# Refining a nanobody against a Pseudoxanthomonas diphosphokinase

The target is 2-amino-4-hydroxy-6-hydroxymethyldihydropteridine diphosphokinase from Pseudoxanthomonas: MTTRRYVLLLGSSLESPQVLRLAAELLSAQGLVEATSRCVQGPSVSAGDARHFHNQALVLACGLSPDALVPWLKATEAELGRVPGQAQCVIDIDLACECDAHGIVLWRDDAKLRHPLFVSLMQEVLDQLRGQPGS

The starting binder is a nanobody (VHH): QVQLVESGGGLVQAGGSLRLSCAASGFTGRILAMYWYRQAPGKEREWVAAILLGLGYTEYADSVKGRFTISRDNAKNTVYLQMNSLKPEDTAVYYCYVRRRGEYWGQGTQVTVSA

Predicted structure:
Amino acid sequence: MTTRRYVLLLGSSLESPQVLRLAAELLSAQGLVEATSRCVQGPSVSAGDARHFHNQALVLACGLSPDALVPWLKATEAELGRVPGQAQCVIDIDLACECDAHGIVLWRDDAKLRHPLFVSLMQEVLDQLRGQPGS
Amino acid sequence: QVQLVESGGGLVQAGGSLRLSCAASGFTGRILAMYWYRQAPGKEREWVAAILLGLGYTEYADSVKGRFTISRDNAKNTVYLQMNSLKPEDTAVYYCYVRRRGEYWGQGTQVTVSA
């Protein structure tokens, strides 16, 4: 049994959030999307960035290790039109943490979770796992 | 068989226009994005334009912004690159590119812009 669960942070500066839905569809080809947060629109969390973002978290259950997952996430971004040096962030898919089936965090990437928005989105999906019957 | 076939290259005088096309076939499932790259002699391959097919979003390298337009034919897996106000520095082999469970490049089409 090698099913692992990862919280992924999705972001896009496109006006339409539909690219986040397309990203979730591609991620579903690798495993099961078990939880999805609300989609929040707001200014970039980065100082000096004038863009506005749609941000969302999800939980992906799959068999990949982090070392295999991260390159695969980069490939998924490229399938969705991501090119280095673009003015807009078409799609960003970041690995924030790994958790168990009950939403207990096993490890986290603090650099990805410095801003309270991302912590809030992560907690929303972790709470969904704890709320599931028989989990 | 996955194929990307470019066409429309040729010789044109500076200030002229060309329209490139790229036909995609043999892919399983939807192609979500298509790209144009180019490679001038002695230089590295560089990104030119991208289109996100489902949403119609387009983006361009700074060097071609305002002069080149990427578009698609809604009825086909075909994208176009309309190149206007061509300059000698646009001389290159132009490649169509798709990333879909792997990387796929066309054979390329030569564009030559004379002074």
């Amino acid at each position: 049994m090698t099913t692992r669960r990862y919280v992924l942070l999705l972001g896009s500066s496109l006006e339409s959030p539909q690219v986040l839905r397309l990203a979730a569809e591609l991620l579903s080809a690798q495993g099961l999307v078990e939880a999805t947060s609300r989609c929040v629109q707001g200014p970039s969390v980065s100082a000096g960035d004038a863009r506005h973002f749609h941000n969302q978290a999800l939980v992906l259950a799959c068999g990949l290790s982090p070392d295999a997952l991260v390159p695969w996430l980069k490939a998924t971004e490229a399938e969705l039109g991501r090119v280095p040096g673009q003015a807009q962030c078409v799609i960003d898919i970041d690995l924030a943490c790994e958790c168990d089936a009950h939403g207990i965090v096993l490890w986290r990437d603090d650099a990805k979770l410095r801003h309270p928005l991302f912590v809030s989105l992560m907690q929303e999906v972790l709470d969904q796992l704890r709320g599931q019957p028989g989990s | 068989q996955v194929q990307l076939v470019e066409s429309g290259g040729g010789l044109v005088q500076a200030g002229g226009s060309l329209r490139l096309s790229c036909a995609a076939s043999g892919f399983t499932g939807r192609i979500l994005a298509m790209y144009w790259y180019r490679q001038a002699p002695g230089k590295e391959r560089e990104w030119v334009a991208a289109i996100l097919l489902g949403l119609g979003y387009t983006e361009y390298a700074d060097s071609v912004k305002g002069r080149f337009t990427i578009s698609r034919d809604n009825a086909k897996n075909t994208v176009y690159l309309q190149m206007n106000s061509l300059k000698p520095e646009d001389t290159a082999v132009y490649y169509c590119y798709v990333r879909r469970r792997g990387e796929y490049w066309g054979q390329g089409t030569q564009v030559t812009v004379s002074a």

Residues are numbered sequentially along each chain, without an antibody numbering scheme. Every structure and outcome here comes from computation, and nothing has been measured.

The site on the target includes a helical stretch from Gln18 to Leu26, another from Ala75 to Leu80, and loops carrying Leu14 and Gly81 through Val90. It mixes nonpolar side chains with charges and exposed backbone. The nanobody meets it with all three CDR loops and framework residue Trp47. Each candidate is made from the best design so far and compared with it.

## R99K

The binder's Arg99, in CDR3, lies against the target's Ala75, Ala78 and Glu79. With lysine there, predicted binding is weaker, and the mutation is dropped. The candidate has no reliable pose. Lysine keeps the positive charge, which suggests that arginine's reach or flat guanidinium group also matters.

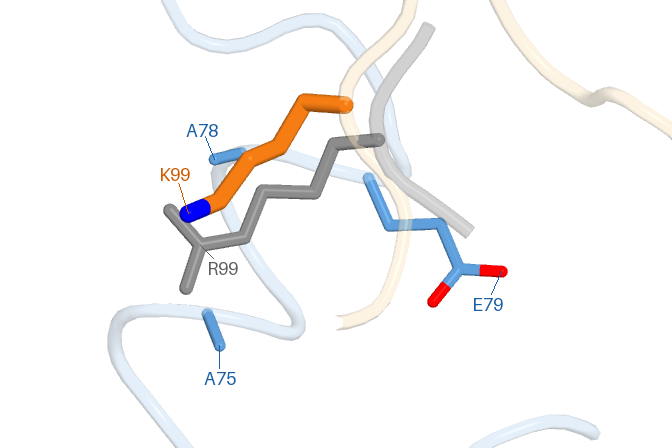
R99K beside target Ala75, Ala78 and Glu79, with the old side chain gray, the new one orange and target residues blue. Dashes in these pictures mark polar contacts in a single prediction; only those that persist from model to model count as bonds in the text.

## R100Q and R101F

Both CDR3 arginines engage the target's Glu79, Arg100 through a salt bridge and Arg101 through a backbone hydrogen bond. Replacing them with glutamine and phenylalanine is strongly disfavored by the calculation. No dependable pose emerges. Losing positive charge near Glu79 is a plausible cause, but the two mutations cannot be judged separately.

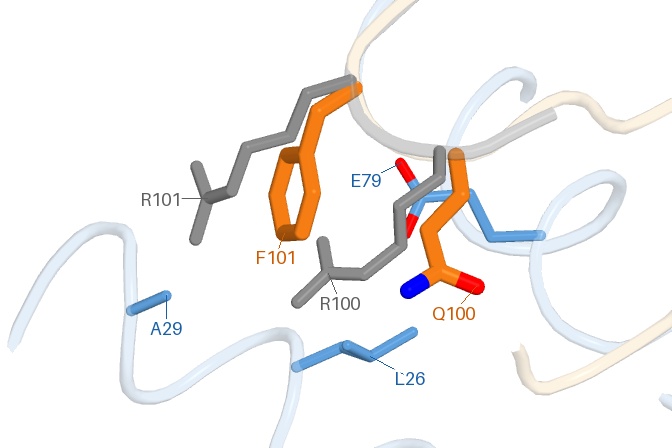
R100Q and R101F, laid onto the earlier design's pose, near target Leu26, Ala29 and Glu79.

## Y57N and R100E

Tyr57 in CDR2 rests on the target's Leu14, Gln88 and Val90, while Arg100 pairs with Glu79. With asparagine and glutamate in their places, the modelled interface deteriorates and the pose becomes uncertain. One mutation removes a broad ring and the other puts a negative charge where it could repel Glu79, so either may be responsible.

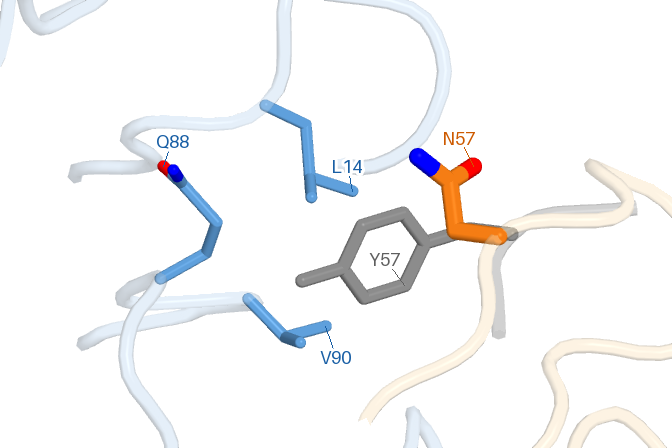
Y57N with target Leu14, Gln88 and Val90.

## R99L

Leucine offers a shorter, uncharged alternative to Arg99 against the target's Ala75, Ala78 and Glu79. Predicted binding is much weaker, and the nanobody cannot be placed with confidence. Although alanines seem natural partners for leucine, this spot beside an acidic residue apparently needs more than nonpolar contact.

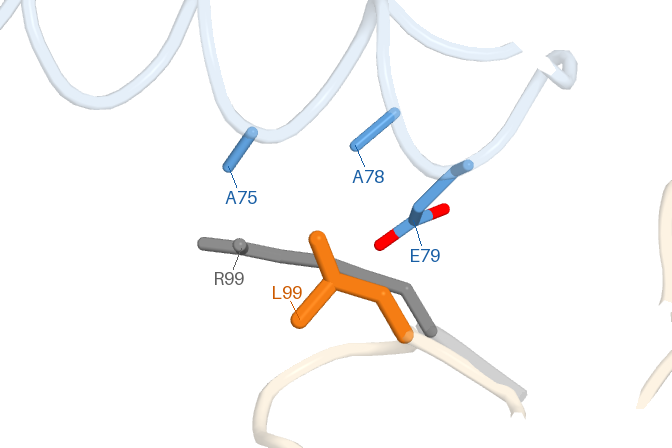
R99L, laid onto the earlier design's pose, beside target Ala75, Ala78 and Glu79.

## L32Y

Leu32 in CDR1 touches only the target's Leu26. When it becomes tyrosine, the modelled interface improves, and L32Y is carried forward. Tyr32 reaches Leu22, Leu26 and Leu80 and forms a hydrogen bond with Glu25. Tyrosine probably suits this spot because its ring spans leucines from both helices while its hydroxyl can serve a polar neighbor.

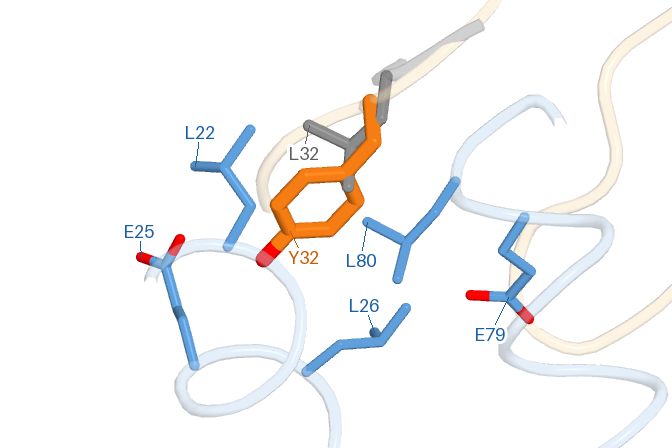
L32Y among target Leu22, Glu25, Leu26, Glu79 and Leu80.

## R30P and R99F

In the best design so far, Arg30 in CDR1 forms a salt bridge with the target's Glu25, and Arg99 lies along Ala75, Ala78 and Glu79. The calculation disfavors changing them to proline and phenylalanine.

Phe99 keeps the same neighbors, but Pro30 makes no lasting contact. The hydrogen bonds from Tyr32 to Glu25 and from the Arg101 backbone to Glu79 also disappear. Both acidic residues thus lose partners, which may explain the result, though the mutations' separate effects are unknown.

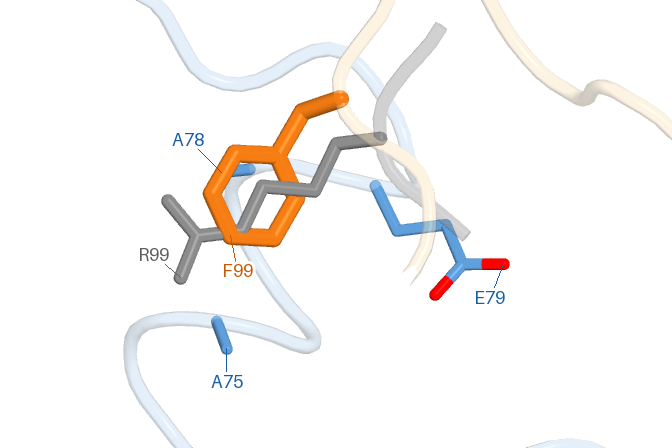
R99F beside target Ala75, Ala78 and Glu79.

## L52Y

Leu52 in CDR2, which now contacts the target's Val90, is changed to tyrosine. Predicted binding becomes far weaker, with no trustworthy pose. The ring may be too bulky for this space: a substitution that helps at position 32 need not transfer to another nonpolar spot.

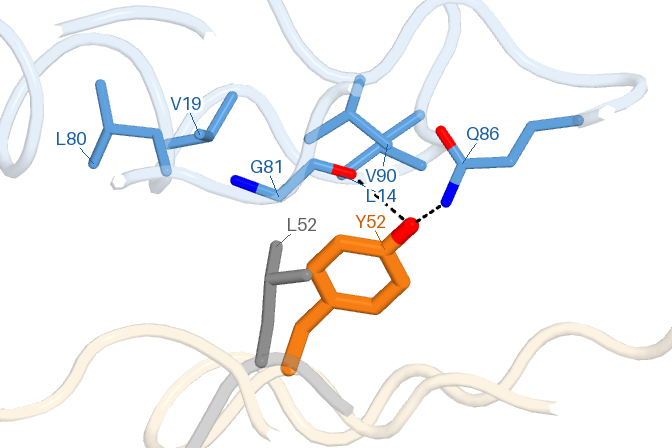
L52Y among target Leu14, Val19, Leu80, Gly81, Gln86 and Val90.

## R101G

Arg101 in CDR3 hydrogen-bonds to the target's Glu79 through its backbone, and glycine removes its side chain entirely. This candidate is favored by the calculation, so R101G joins L32Y.

Gly101 keeps the same hydrogen bond, so the contacts do not explain the gain. Glycine may let the loop adopt a more comfortable shape, or it may relieve crowding among consecutive positive charges.

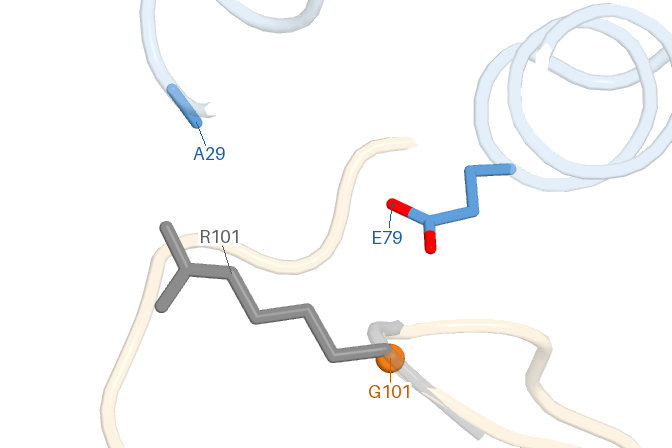
R101G near target Ala29 and Glu79.

## Y57L

Leucine replaces the Tyr57 ring that covers the target's Leu14, Gln88 and Val90. The modelled interface deteriorates sharply. Leu57 retains only Leu14, and the binder's nearby Glu59 loses its packing against Ala87 and its hydrogen bonds to the Ala87 and Gln88 backbone. The ring seems to help seat this whole part of the nanobody against the target loop.

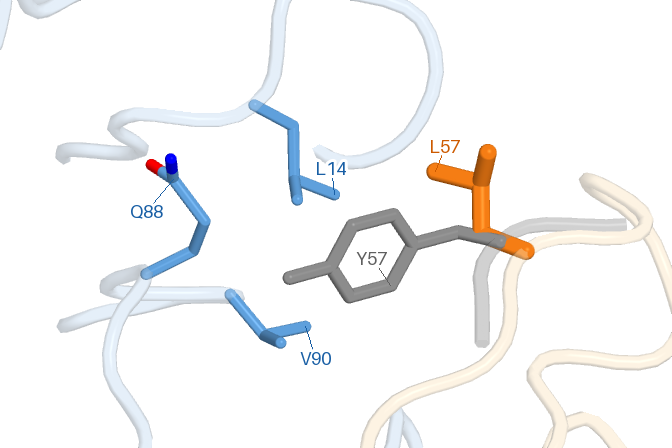
Y57L with target Leu14, Gln88 and Val90.

## Y32S

Tyr32 sits against the target's Leu22, Leu26 and Leu80, and serine keeps a hydroxyl while discarding the ring. The calculation strongly disfavors this candidate and finds no convincing pose. Serine is presumably too short and polar to cover the leucines.

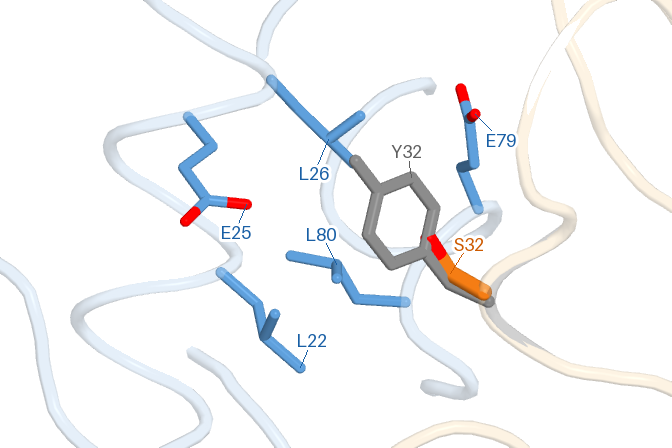
Y32S among target Leu22, Glu25, Leu26, Glu79 and Leu80.

## A33S

Ala33 in CDR1 only grazes the target's Glu79, Leu80 and Gly81. Adding a hydroxyl by mutating it to serine makes predicted binding weaker.

Ser33 does form hydrogen bonds to the backbone of Glu79 and Gly81, and the binder's Leu52 trades Val90 for Val19 and Leu80. The new bonds may not repay the cost of stripping water from the hydroxyl and rearranging nearby packing.

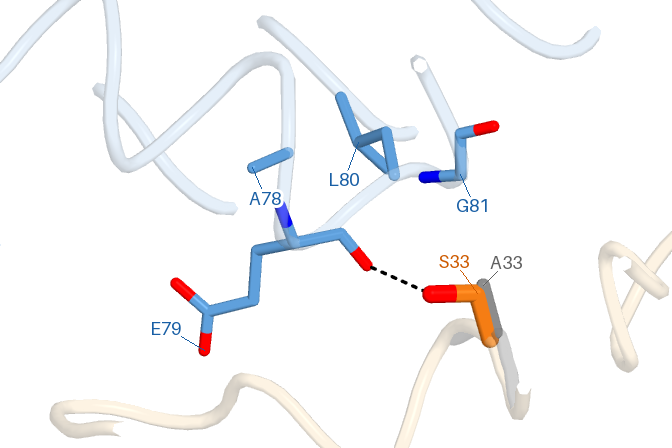
A33S beside target Ala78, Glu79, Leu80 and Gly81.

## E59I

Glu59 in CDR2 touches the target's Gln86 and Ala87 and hydrogen-bonds to the backbone of Ala87 and Gln88. With isoleucine, predicted binding is essentially unchanged, and the best design so far stands. Ile59 contacts only Gln86, while the binder's Tyr35 gains a hydrogen bond to the Arg82 backbone. Either that compensates, or the glutamate's bonds contribute little overall.

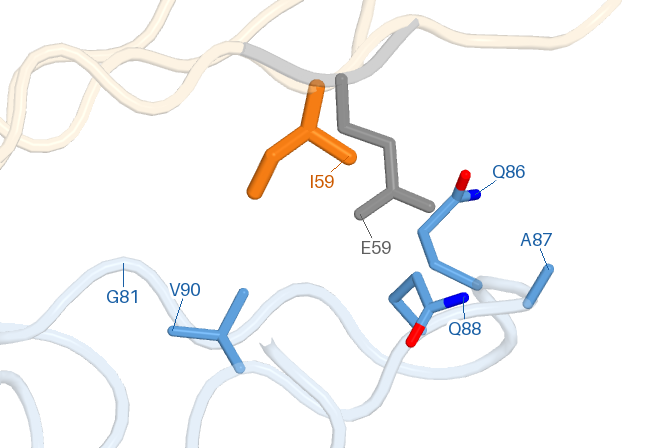
E59I near target Gly81, Gln86, Ala87, Gln88 and Val90.

## E59D

Aspartate keeps the charge of Glu59 but shortens its reach toward the target's Gln86, Ala87 and Gln88. The calculation shows no clear preference, so glutamate stays. Asp59 keeps the Gln86 contact and the bond to the Ala87 backbone, and Tyr35 again picks up the Arg82 backbone. Position 59 appears tolerant of quite different side chains.

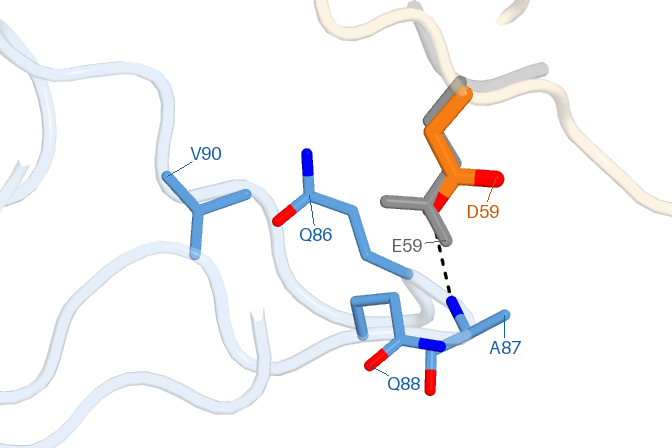
E59D beside target Gln86, Ala87, Gln88 and Val90.

## G101L

Gly101, whose backbone bonds to the target's Glu79, is changed to leucine. The modelled interface deteriorates. Leu101 loses the hydrogen bond and only brushes Glu79. Since both arginine and leucine fare worse than glycine, backbone freedom or lack of bulk is a likelier explanation than charge removal alone.

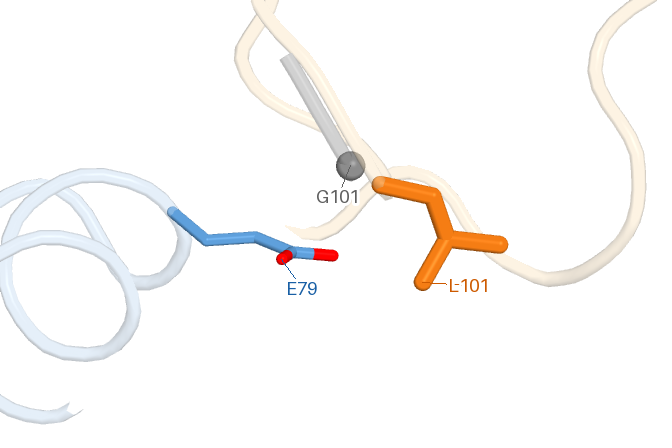
G101L next to target Glu79.

## Y32T

Threonine puts a small, branched side chain in place of Tyr32 on the target's Leu22, Leu26 and Leu80. Predicted binding is much weaker, and no reliable pose is found. As with serine, a hydroxyl close to the backbone apparently cannot replace the ring's reach.

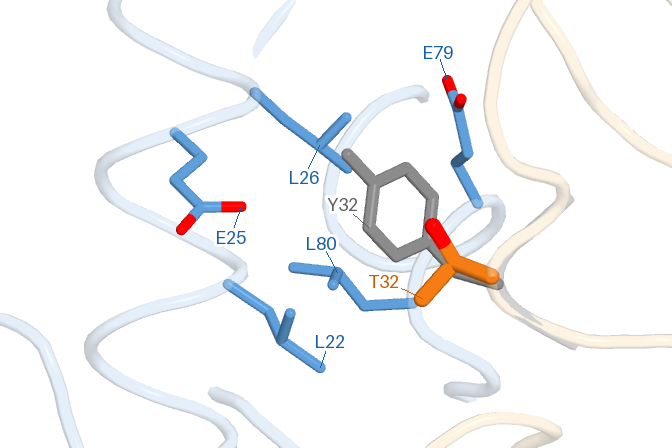
Y32T among target Leu22, Glu25, Leu26, Glu79 and Leu80.

## L52I and G54E

In CDR2, Leu52 contacts the target's Val90, while Gly54 has no consistent partner. With isoleucine at 52 and glutamate at 54, the modelled interface improves greatly, and both mutations are carried forward.

Glu54 forms a salt bridge with the target's Arg21, and Ile52 lightly touches Leu14, Val19, Leu22, Leu80 and Val90. Elsewhere, the binder's Tyr32 adds packing against Glu25, Leu55 reaches Leu22, and Tyr35 bonds to the Arg82 backbone. Tyr57 lets go of Val90, and Glu59 no longer packs against Ala87.

The salt bridge is an appealing explanation, especially as the binder's Arg30 also ends up near the like-charged Arg21. Neither mutation is tested alone, however, so the credit belongs to the pair.

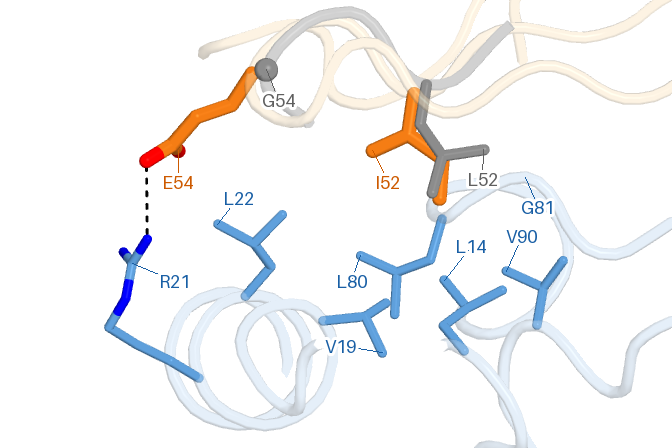
L52I and G54E with target Leu14, Val19, Arg21, Leu22, Leu80, Gly81 and Val90.

## Y32R

Tyr32 now contacts the target's Leu22, Glu25, Leu26 and Leu80, with a hydrogen bond to Glu25. Arginine in its place is disfavored by the calculation.

Arg32 forms a salt bridge with Glu25 and touches Leu26, Glu79 and Leu80, but misses Leu22. The binder's Trp47 gains contact with Gln86 and Arg30 moves clear of Arg21, while the hydrogen bonds from Glu59 to Gln86 and from Gly101 to Glu79 are lost. Covering the leucines with a ring seems to be worth more here than an added charge pair.

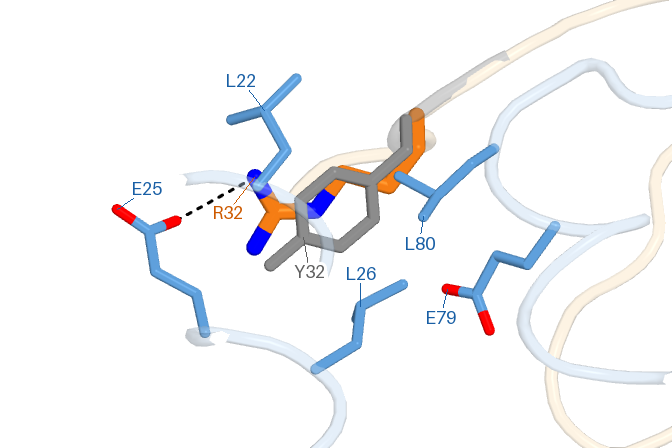
Y32R among target Leu22, Glu25, Leu26, Glu79 and Leu80.

## R99I

Isoleucine replaces Arg99 along the target's Ala75, Ala78 and Glu79. Predicted binding is far weaker, and arginine stays. Ile99 misses Ala75 and Gly101 loses its bond to Glu79, although Tyr57 regains Val90. Alongside the lysine and leucine results, this suggests that arginine's length and charged tip together help hold CDR3 against the helix.

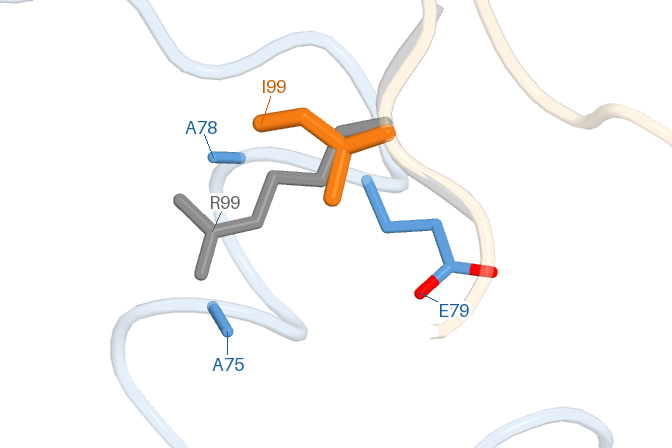
R99I beside target Ala75, Ala78 and Glu79.

## The final design

The best design overall carries L32Y, L52I, G54E and R101G: QVQLVESGGGLVQAGGSLRLSCAASGFTGRIYAMYWYRQAPGKEREWVAAIILELGYTEYADSVKGRFTISRDNAKNTVYLQMNSLKPEDTAVYYCYVRRGGEYWGQGTQVTVSA

Its interface is modelled with confidence, and its predicted binding is much stronger than that of the starting nanobody.

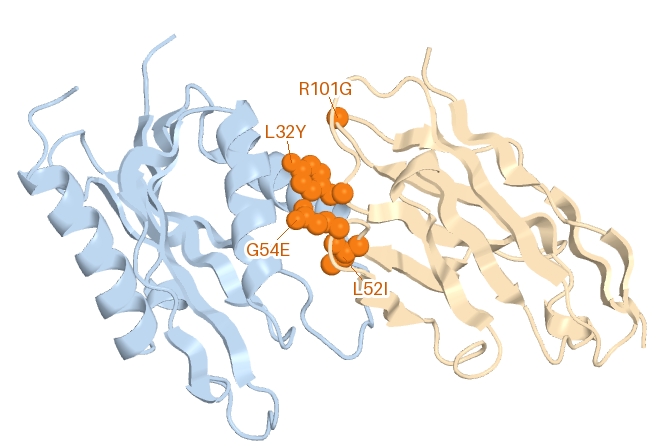
The whole final complex, with the target pale blue, the binder pale orange and the side chains that differ from the start as orange spheres.

## What this target wants from a binder

The predictions favor aromatic coverage at two binder positions. Tyr32 spans the target's Leu22, Leu26 and Leu80 while bonding to Glu25, and small polar residues there fare especially badly. Tyr57 sits on Leu14, where leucine is a poor substitute.

Around the target's Glu79, they favor arginine at 99 over lysine or branched nonpolar residues, and glycine at 101, which binds through its backbone in the model. Arg100 pairs with Glu79 and Arg30 with Glu25. Both look worth keeping, though neither is changed in isolation.

In CDR2, the calculation favors Ile52 together with Glu54, which faces the target's Arg21, while position 59 accepts glutamate, aspartate or isoleucine about equally. The binder's Tyr35 and Trp47 against Val83, and Leu55 against Gln18, Val19 and Leu22, complete the interface but are untested.

The predictions argue against tyrosine at 52, leucine at 101 and serine at 33. As Ser33 and Arg32 illustrate, a new hydrogen bond or salt bridge can still leave predicted binding weaker, so judge it together with what changes around it.